The target was an EthD domain-containing protein from Xylariales.

Target sequence: MASAVVPSNVKQPVRITFFMKKKNNLSHEEFHKYWSEEHSKIFLSVPIVRRNIIRYSQFHSDNSIDLTKFGVGMVGYDGGATMWANNMDELLAVFIDQDYLRTVVLDEEKFFNRTEVVAMFGWDEDKWENVNAS

Starting nanobody, numbered sequentially along the chain: QVQLQESGGGLVQPGGSLRLSCAASGRDLRILGMSWFRQAPGKEREFVATANLLINALFYADSVQGRFTVSRDNAKNTVYLQMNSLKPEDTAVYYCAIFALSVGSSKLWYWGQGTQVTVSS

The two are predicted to dock like this:
Amino acid sequence: MASAVVPSNVKQPVRITFFMKKKNNLSHEEFHKYWSEEHSKIFLSVPIVRRNIIRYSQFHSDNSIDLTKFGVGMVGYDGGATMWANNMDELLAVFIDQDYLRTVVLDEEKFFNRTEVVAMFGWDEDKWENVNAS
Amino acid sequence: QVQLQESGGGLVQPGGSLRLSCAASGRDLRILGMSWFRQAPGKEREFVATANLLINALFYADSVQGRFTVSRDNAKNTVYLQMNSLKPEDTAVYYCAIFALSVGSSKLWYWGQGTQVTVSS
Repeated sequence: MASAVVPSNVKQPVRITFFMKKKNNLSHEEFHKYWSEEHSKIFLSVPIVRRNIIRYSQFHSDNSIDLTKFGVGMVGYDGGATMWANNMDELLAVFIDQDYLRTVVLDEEKFFNRTEVVAMFGWDEDKWENVNAS
Repeated sequence: QVQLQESGGGLVQPGGSLRLSCAASGRDLRILGMSWFRQAPGKEREFVATANLLINALFYADSVQGRFTVSRDNAKNTVYLQMNSLKPEDTAVYYCAIFALSVGSSKLWYWGQGTQVTVSS
């Protein structure tokens, strides 16, 4: 069983972000629309997702922002799918579940290149939030 | 780096049998799931079977239940798909897919190149 590096006496959710590149035959607008509107429904329809995932968010790359002219390195991904779970076992169990495999995995083949996906595992530590910002 | 080696496809008559294999290798490889998918010409890829290694359970698509069997050789990180009582509608390219952790890899999903299975008289 995979162990997270999360300290054992601190109870906090774990997270994964999958970074993805869109398929070449889709425009950026087509990719972001399908992911946001169609794929999200499919992902959230899966029973194990509803049981094990406590938060799901989509990070959509804004292609109009390019900081490389200022010397800032920019990653070459079109989106980041982020999921949180109470522990690593419950998180990883989602990705090998038969309902997930027969639905979500097959839908993903339609809009991004699964062979180019990379992942970042970890946890969040909230240090401050400006509740008055708007 | 993780590598997959698929084999076992071919041409067979209806009612016949084939055994597909998918061997995985990698540094400190921990496999969490080993699955088979298939795609017939002009059709969408579909789920066939999986070995869920977190709960030690096997699952099959309804269309293959009772005819196909998944088995494992844990010592070799290999999954097999025994296909019996083959029908023309089983004709497809069969893909092995694994979900795994490995030292030195930033990927979690690995797909084989596919193996053709053709069932025809």

All structures and binding outcomes described here were predicted computationally, and none was measured.

## Round 1: Asn52Ser

The starting design served as the reference. Its Asn52, in CDR2, rested against the target's helical residue Ile96. On a first estimate, Asn52Ser seemed to hurt binding severely. No reliable complex emerged, and the replacement was discarded. Serine may have been too short to preserve the fit against Ile96.

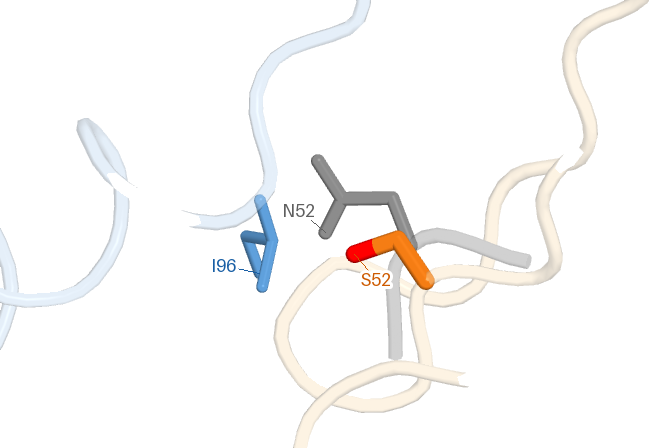
Asn52Ser beside target Ile96, with the old side chain gray, the new one orange and target residues blue. Only one of the repeated predictions is pictured each time, with dashes for its possible hydrogen bonds; the discussion ignores those that don't recur across predictions.

## Round 2: Asn52Ile/Lys107Val

Besides Asn52, this round changed Lys107 in CDR3, which hydrogen-bonded to the backbone of target Thr115. According to the model, the pair probably lowered affinity sharply. The binding orientation became uncertain. Both replacements exchanged polar side chains for branched hydrocarbons, and either could have been responsible.

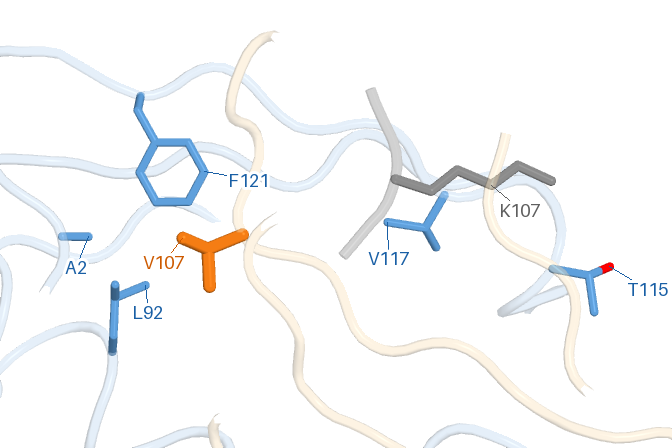
Lys107Val, overlaid on the reference pose, near target Thr115 and Val117.

## Round 3: Phe59Ile/Lys107Ser/Trp109Met

Phe59 in CDR2 lay against target Gln98. In CDR3, Lys107 bonded to target Thr115, while Trp109 contacted target Phe95 and Arg114. The combination was classed as strongly reducing predicted affinity. It gave no dependable structure, so the removal of two aromatic side chains could not be separated from the shortening of Lys107.

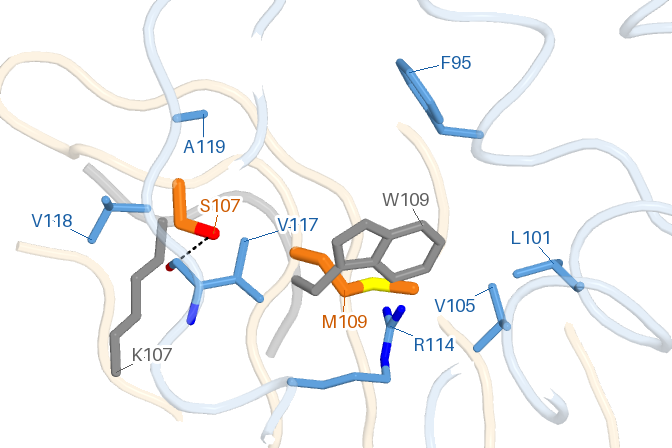
Trp109Met and Lys107Ser near target Phe95, Arg114 and Val117.

## Round 4: Phe59Arg

Phe59, the neighbor of target Gln98, was now replaced alone. Phe59Arg appeared neutral for predicted binding, and the reference was retained. Arginine still lay against Gln98, suggesting that this polar neighbor could accept a long charged side chain as readily as a ring.

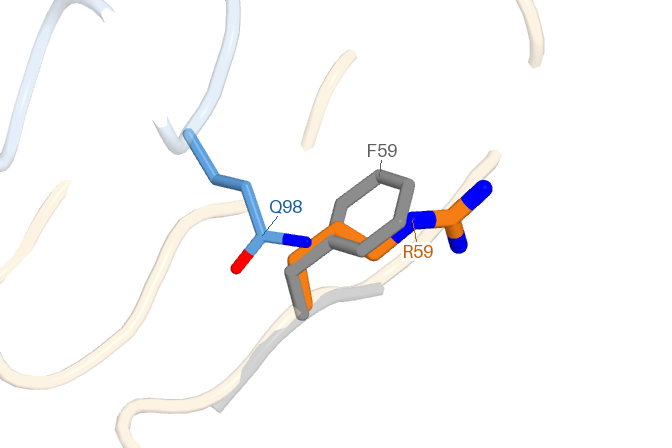
Phe59Arg beside target Gln98.

## Round 5: Ser35Gln/Ser106Ala/Lys107Gln

Ser35 in CDR1 only grazed target Leu101. Ser106 in CDR3 shared a backbone hydrogen bond with target Ala119, and Lys107 bonded to target Thr115. The model indicated a probable large loss of affinity and could not place the variant confidently. Alanine can make the same backbone bond as serine, so the glutamines were plausible causes, although neither was tested alone.

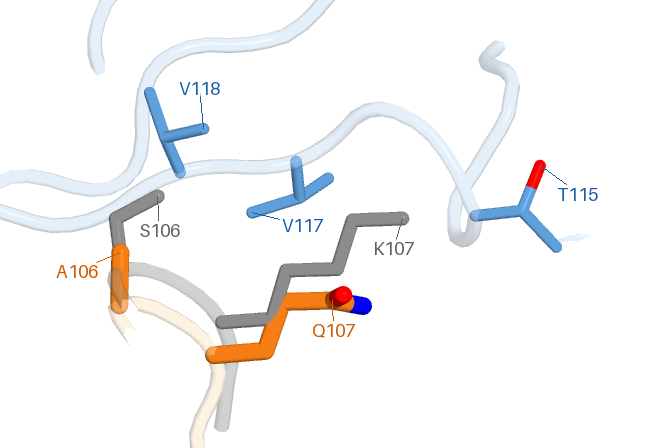
Ser106Ala and Lys107Gln, overlaid on the reference pose, near target Thr115, Val117 and Val118.

## Round 6: Gly33Arg

Gly33 in CDR1 made only slight contact with target Ile96. Gly33Arg was rated as greatly weakening predicted binding. No credible binding arrangement remained. A long, charged side chain probably could not be accommodated so close to the target helix.

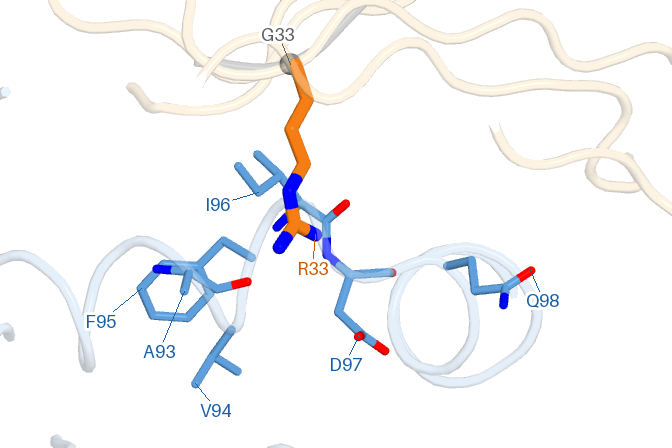
Gly33Arg, overlaid on the reference pose, near target Phe95, Ile96 and Asp97.

## Round 7: Gly33Asp/Phe99Trp

Gly33 bordered target Ile96, and Phe99 in CDR3 sat against a hydrophobic patch formed by target Leu92, Phe95 and Ile96. In the prediction, this pair seemed to damage binding badly. The complex was poorly defined. A charge beside the patch, a larger ring crowding it, or both might explain the result.

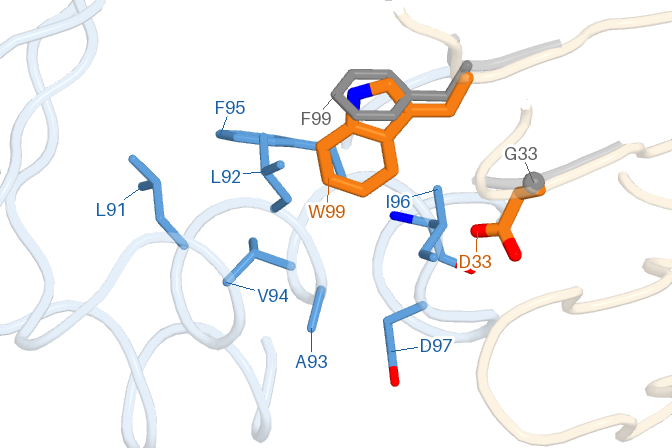
Phe99Trp and Gly33Asp, overlaid on the reference pose, near target Leu92, Phe95 and Ile96.

## Round 8: Leu32Trp

Leu32 in CDR1 touched target Leu92 and Ile96. By the model's account, Leu32Trp probably left affinity unchanged, and it was not adopted. Tryptophan kept both contacts, and binder Leu54 gained one with target Leu92. The site apparently had room for extra bulk but did not reward it.

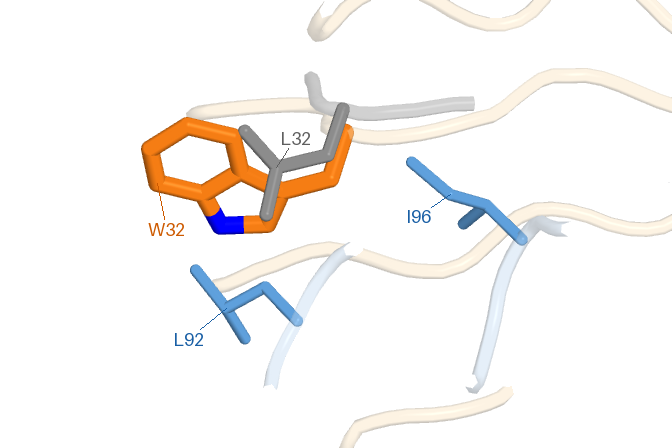
Leu32Trp beside target Leu92 and Ile96.

## Round 9: Leu32Tyr/Ser106Tyr

Leu32 covered target Leu92 and Ile96, while Ser106 paired through its backbone with target Ala119. The double replacement was judged neutral for predicted affinity and set aside. Tyr32 preserved the leucine's contacts. Tyr106 kept the backbone bond and also reached target Val118, but additional contact did not amount to an advantage.

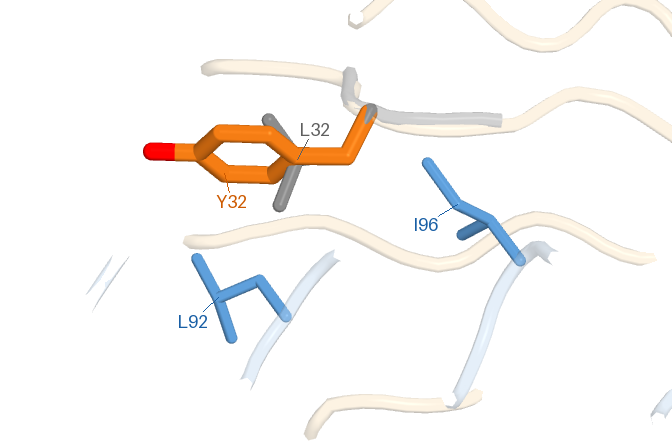
Leu32Tyr beside target Leu92 and Ile96.

## Round 10: Ser106Asn

Ser106, the backbone partner of target Ala119, was changed alone. Ser106Asn seemed to help predicted binding, and the variant became the reference. Asparagine settled against Val118 on the target strand, the Ala119 bond was no longer evident, and binder Leu32 gained contact with target Val5. Tyrosine had also reached Val118, so that contact alone did not explain the gain; the compact amide may have fitted better.

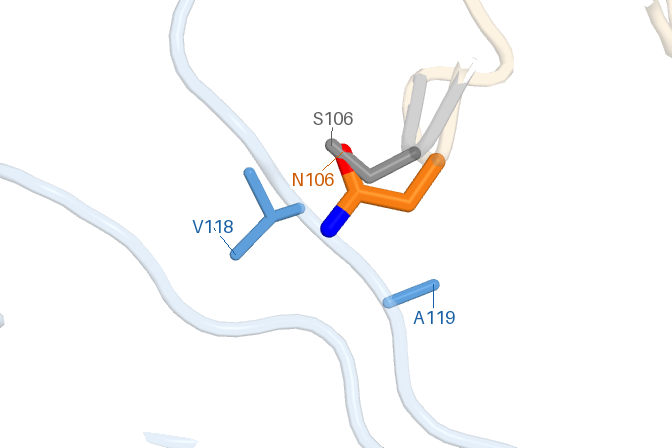
Ser106Asn near target Val118 and Ala119.

## Round 11: Leu32Thr/Leu108Asp

Leu32 now touched target Val5, Leu92 and Ile96, and Leu108 in CDR3 rested on target Phe18. The model suggested that affinity probably fell steeply. No trustworthy complex was obtained. Both replacements put polar groups against nonpolar surfaces, with aspartate potentially adding the cost of burying a charge.

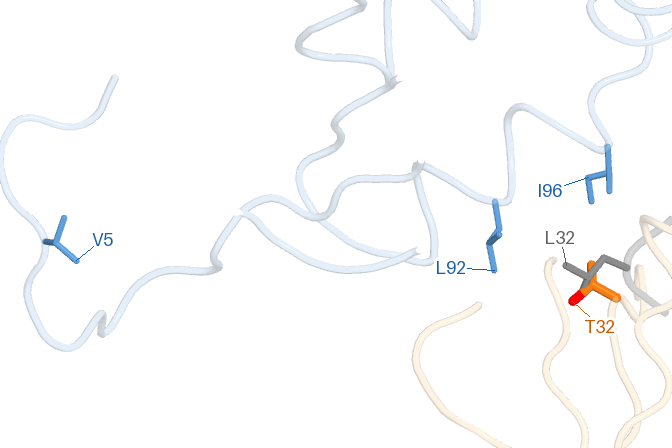
Leu32Thr near target Val5, Leu92 and Ile96.

## Round 12: Lys107His/Trp109Met

Lys107 bonded to the backbone of target Thr115, and Trp109 contacted target Phe18, Phe95, Arg114 and Val117 in this reference. The pair was assessed as leaving predicted affinity about level and was not kept.

His107 hydrogen-bonded to the backbones of target Thr115 and Val117 and touched Glu116, while Met109 contacted target Val105 instead. The binder lost Leu32's contact with target Val5, Glu44's salt bridge to target Lys110 and Trp111's hydrogen bond to target Glu109. Gains and losses may have offset each other.

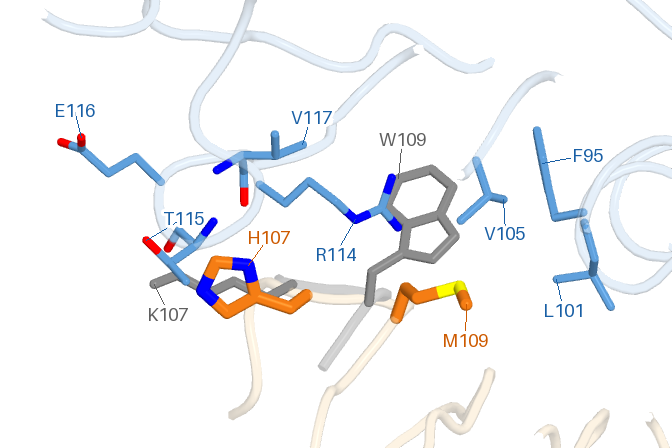
Trp109Met and Lys107His near target Val105, Thr115, Glu116 and Val117.

## Round 13: Gly33Ser/Leu108Pro

Gly33 lay just within reach of target Ile96, and Leu108 rested on target Phe18. Together the replacements appeared to strengthen predicted binding, and both entered the reference.

Ser33 made fuller contact with target Ile96, Pro108 touched target Phe18 and Ala119, and Lys107 exchanged its bond to target Thr115 for contact with Val118. Leu32 lost target Val5, and Trp109 lost target Phe18. Serine may have filled a small gap while proline stiffened CDR3, but their contributions were not separated.

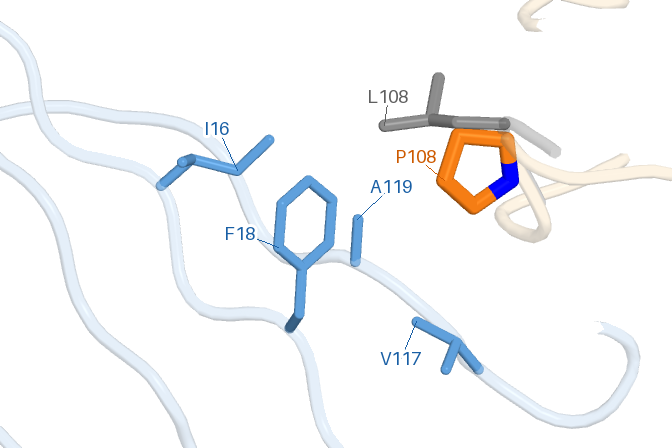
Leu108Pro near target Phe18 and Ala119.

## Round 14: Ser33Ile/Asn52Met

Ser33 and Asn52 both lay against target Ile96. In the model, replacing them probably cost a great deal of affinity. The variant found no convincing orientation. Although hydrophobic side chains would seem to suit isoleucine, these larger ones may have overfilled the available space.

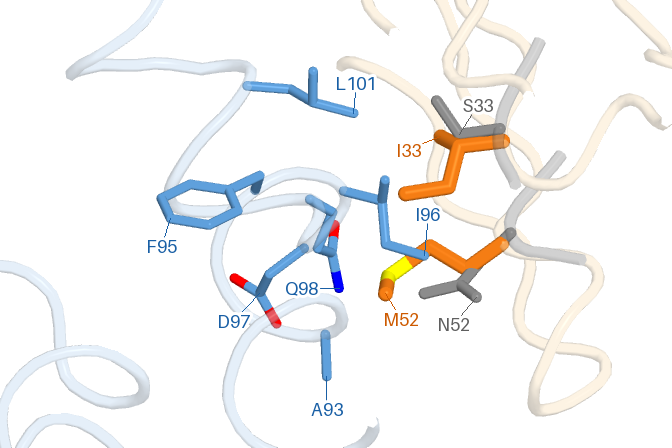
Asn52Met and Ser33Ile, overlaid on the reference pose, near target Ile96 and Gln98.

## Round 15: Leu58Ile/Leu101Phe/Trp109Phe

The binder's Leu58 in CDR2 and Leu101 in CDR3 had no consistent target contacts, whereas Trp109 touched target Phe95 and Arg114. The combination was classed as enhancing predicted affinity and became the reference.

Ile58 still lacked a steady partner. Phe101 reached target Leu92, and Phe109 contacted target Phe18, Arg114 and Val117. One ring may have extended coverage of the hydrophobic patch while the other fitted better beside the strands, though no replacement could be credited individually.

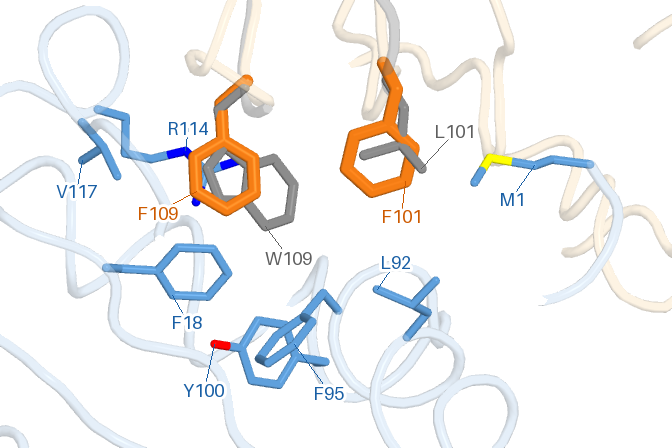
Trp109Phe and Leu101Phe near target Phe18, Leu92, Arg114 and Val117.

## Round 16: Ser35Phe/Phe101Arg/Phe109Leu

Ser35 brushed target Leu101, binder Phe101 touched target Leu92, and Phe109 contacted target Phe18, Arg114 and Val117. These replacements seemed to impair predicted binding severely and were discarded. With no reliable structure, crowding at 35, charge at 101 and loss of the ring at 109 all remained possible causes.

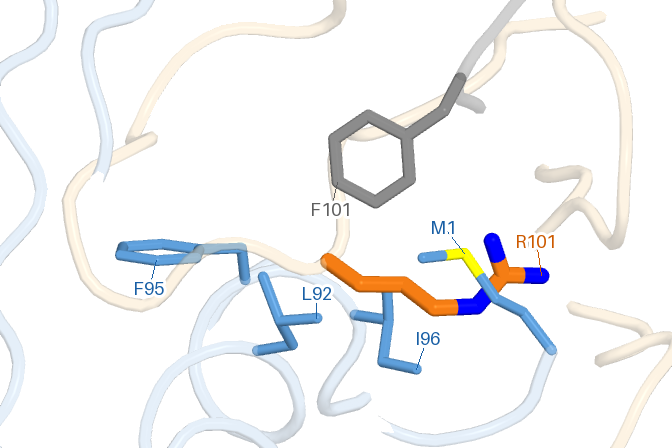
Phe101Arg, overlaid on the reference pose, near target Leu92, Phe95 and Ile96.

## The resulting design

The best design came from round 15 and carried Gly33Ser/Leu58Ile/Leu101Phe/Ser106Asn/Leu108Pro/Trp109Phe. It was predicted to bind far better than the starting nanobody, with a confidently modelled interface.

Final sequence: QVQLQESGGGLVQPGGSLRLSCAASGRDLRILSMSWFRQAPGKEREFVATANLLINAIFYADSVQGRFTVSRDNAKNTVYLQMNSLKPEDTAVYYCAIFAFSVGSNKPFYWGQGTQVTVSS

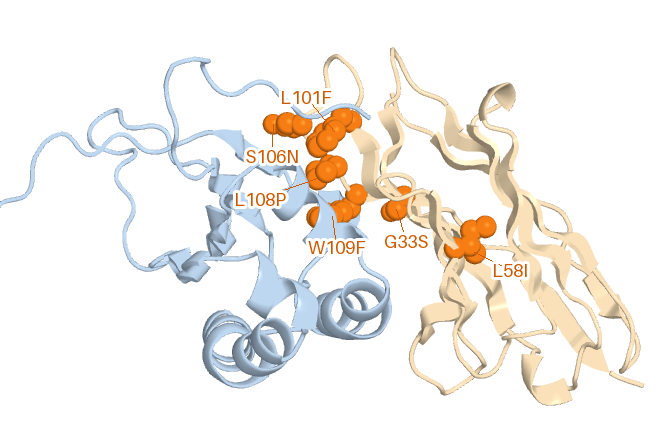
The final complex, with the target pale blue, the binder pale orange and the side chains that differ from the start as orange spheres.

## What the predictions favored

Against the target's helical Leu92, Phe95 and Ile96, the predictions favored a hydrophobic cover from binder Leu32, Leu54, Phe99 and Phe101, with small Ser33 and Asn52 beside Ile96. Position 32 also accepted aromatic rings. Framework residues Phe37, Phe47 and Trp111, never varied, covered target Leu101, Val105 and Leu106, while Glu44 paired with target Lys110.

Along the target's Phe18 and Val117 to Ala119, the preferred CDR3 combined asparagine at 106, its backbone again bonded to Ala119, with lysine at 107, proline at 108 and phenylalanine at 109. Histidine at 107 was tolerated alongside methionine at 109.

The predictions argued against replacing Asn52 with serine or placing arginine at 33. More tentatively, because the changes came in combinations, they disfavored other replacements at 52, larger side chains at 35 and 99, and charges facing the hydrophobic surfaces at 33, 101 and 108.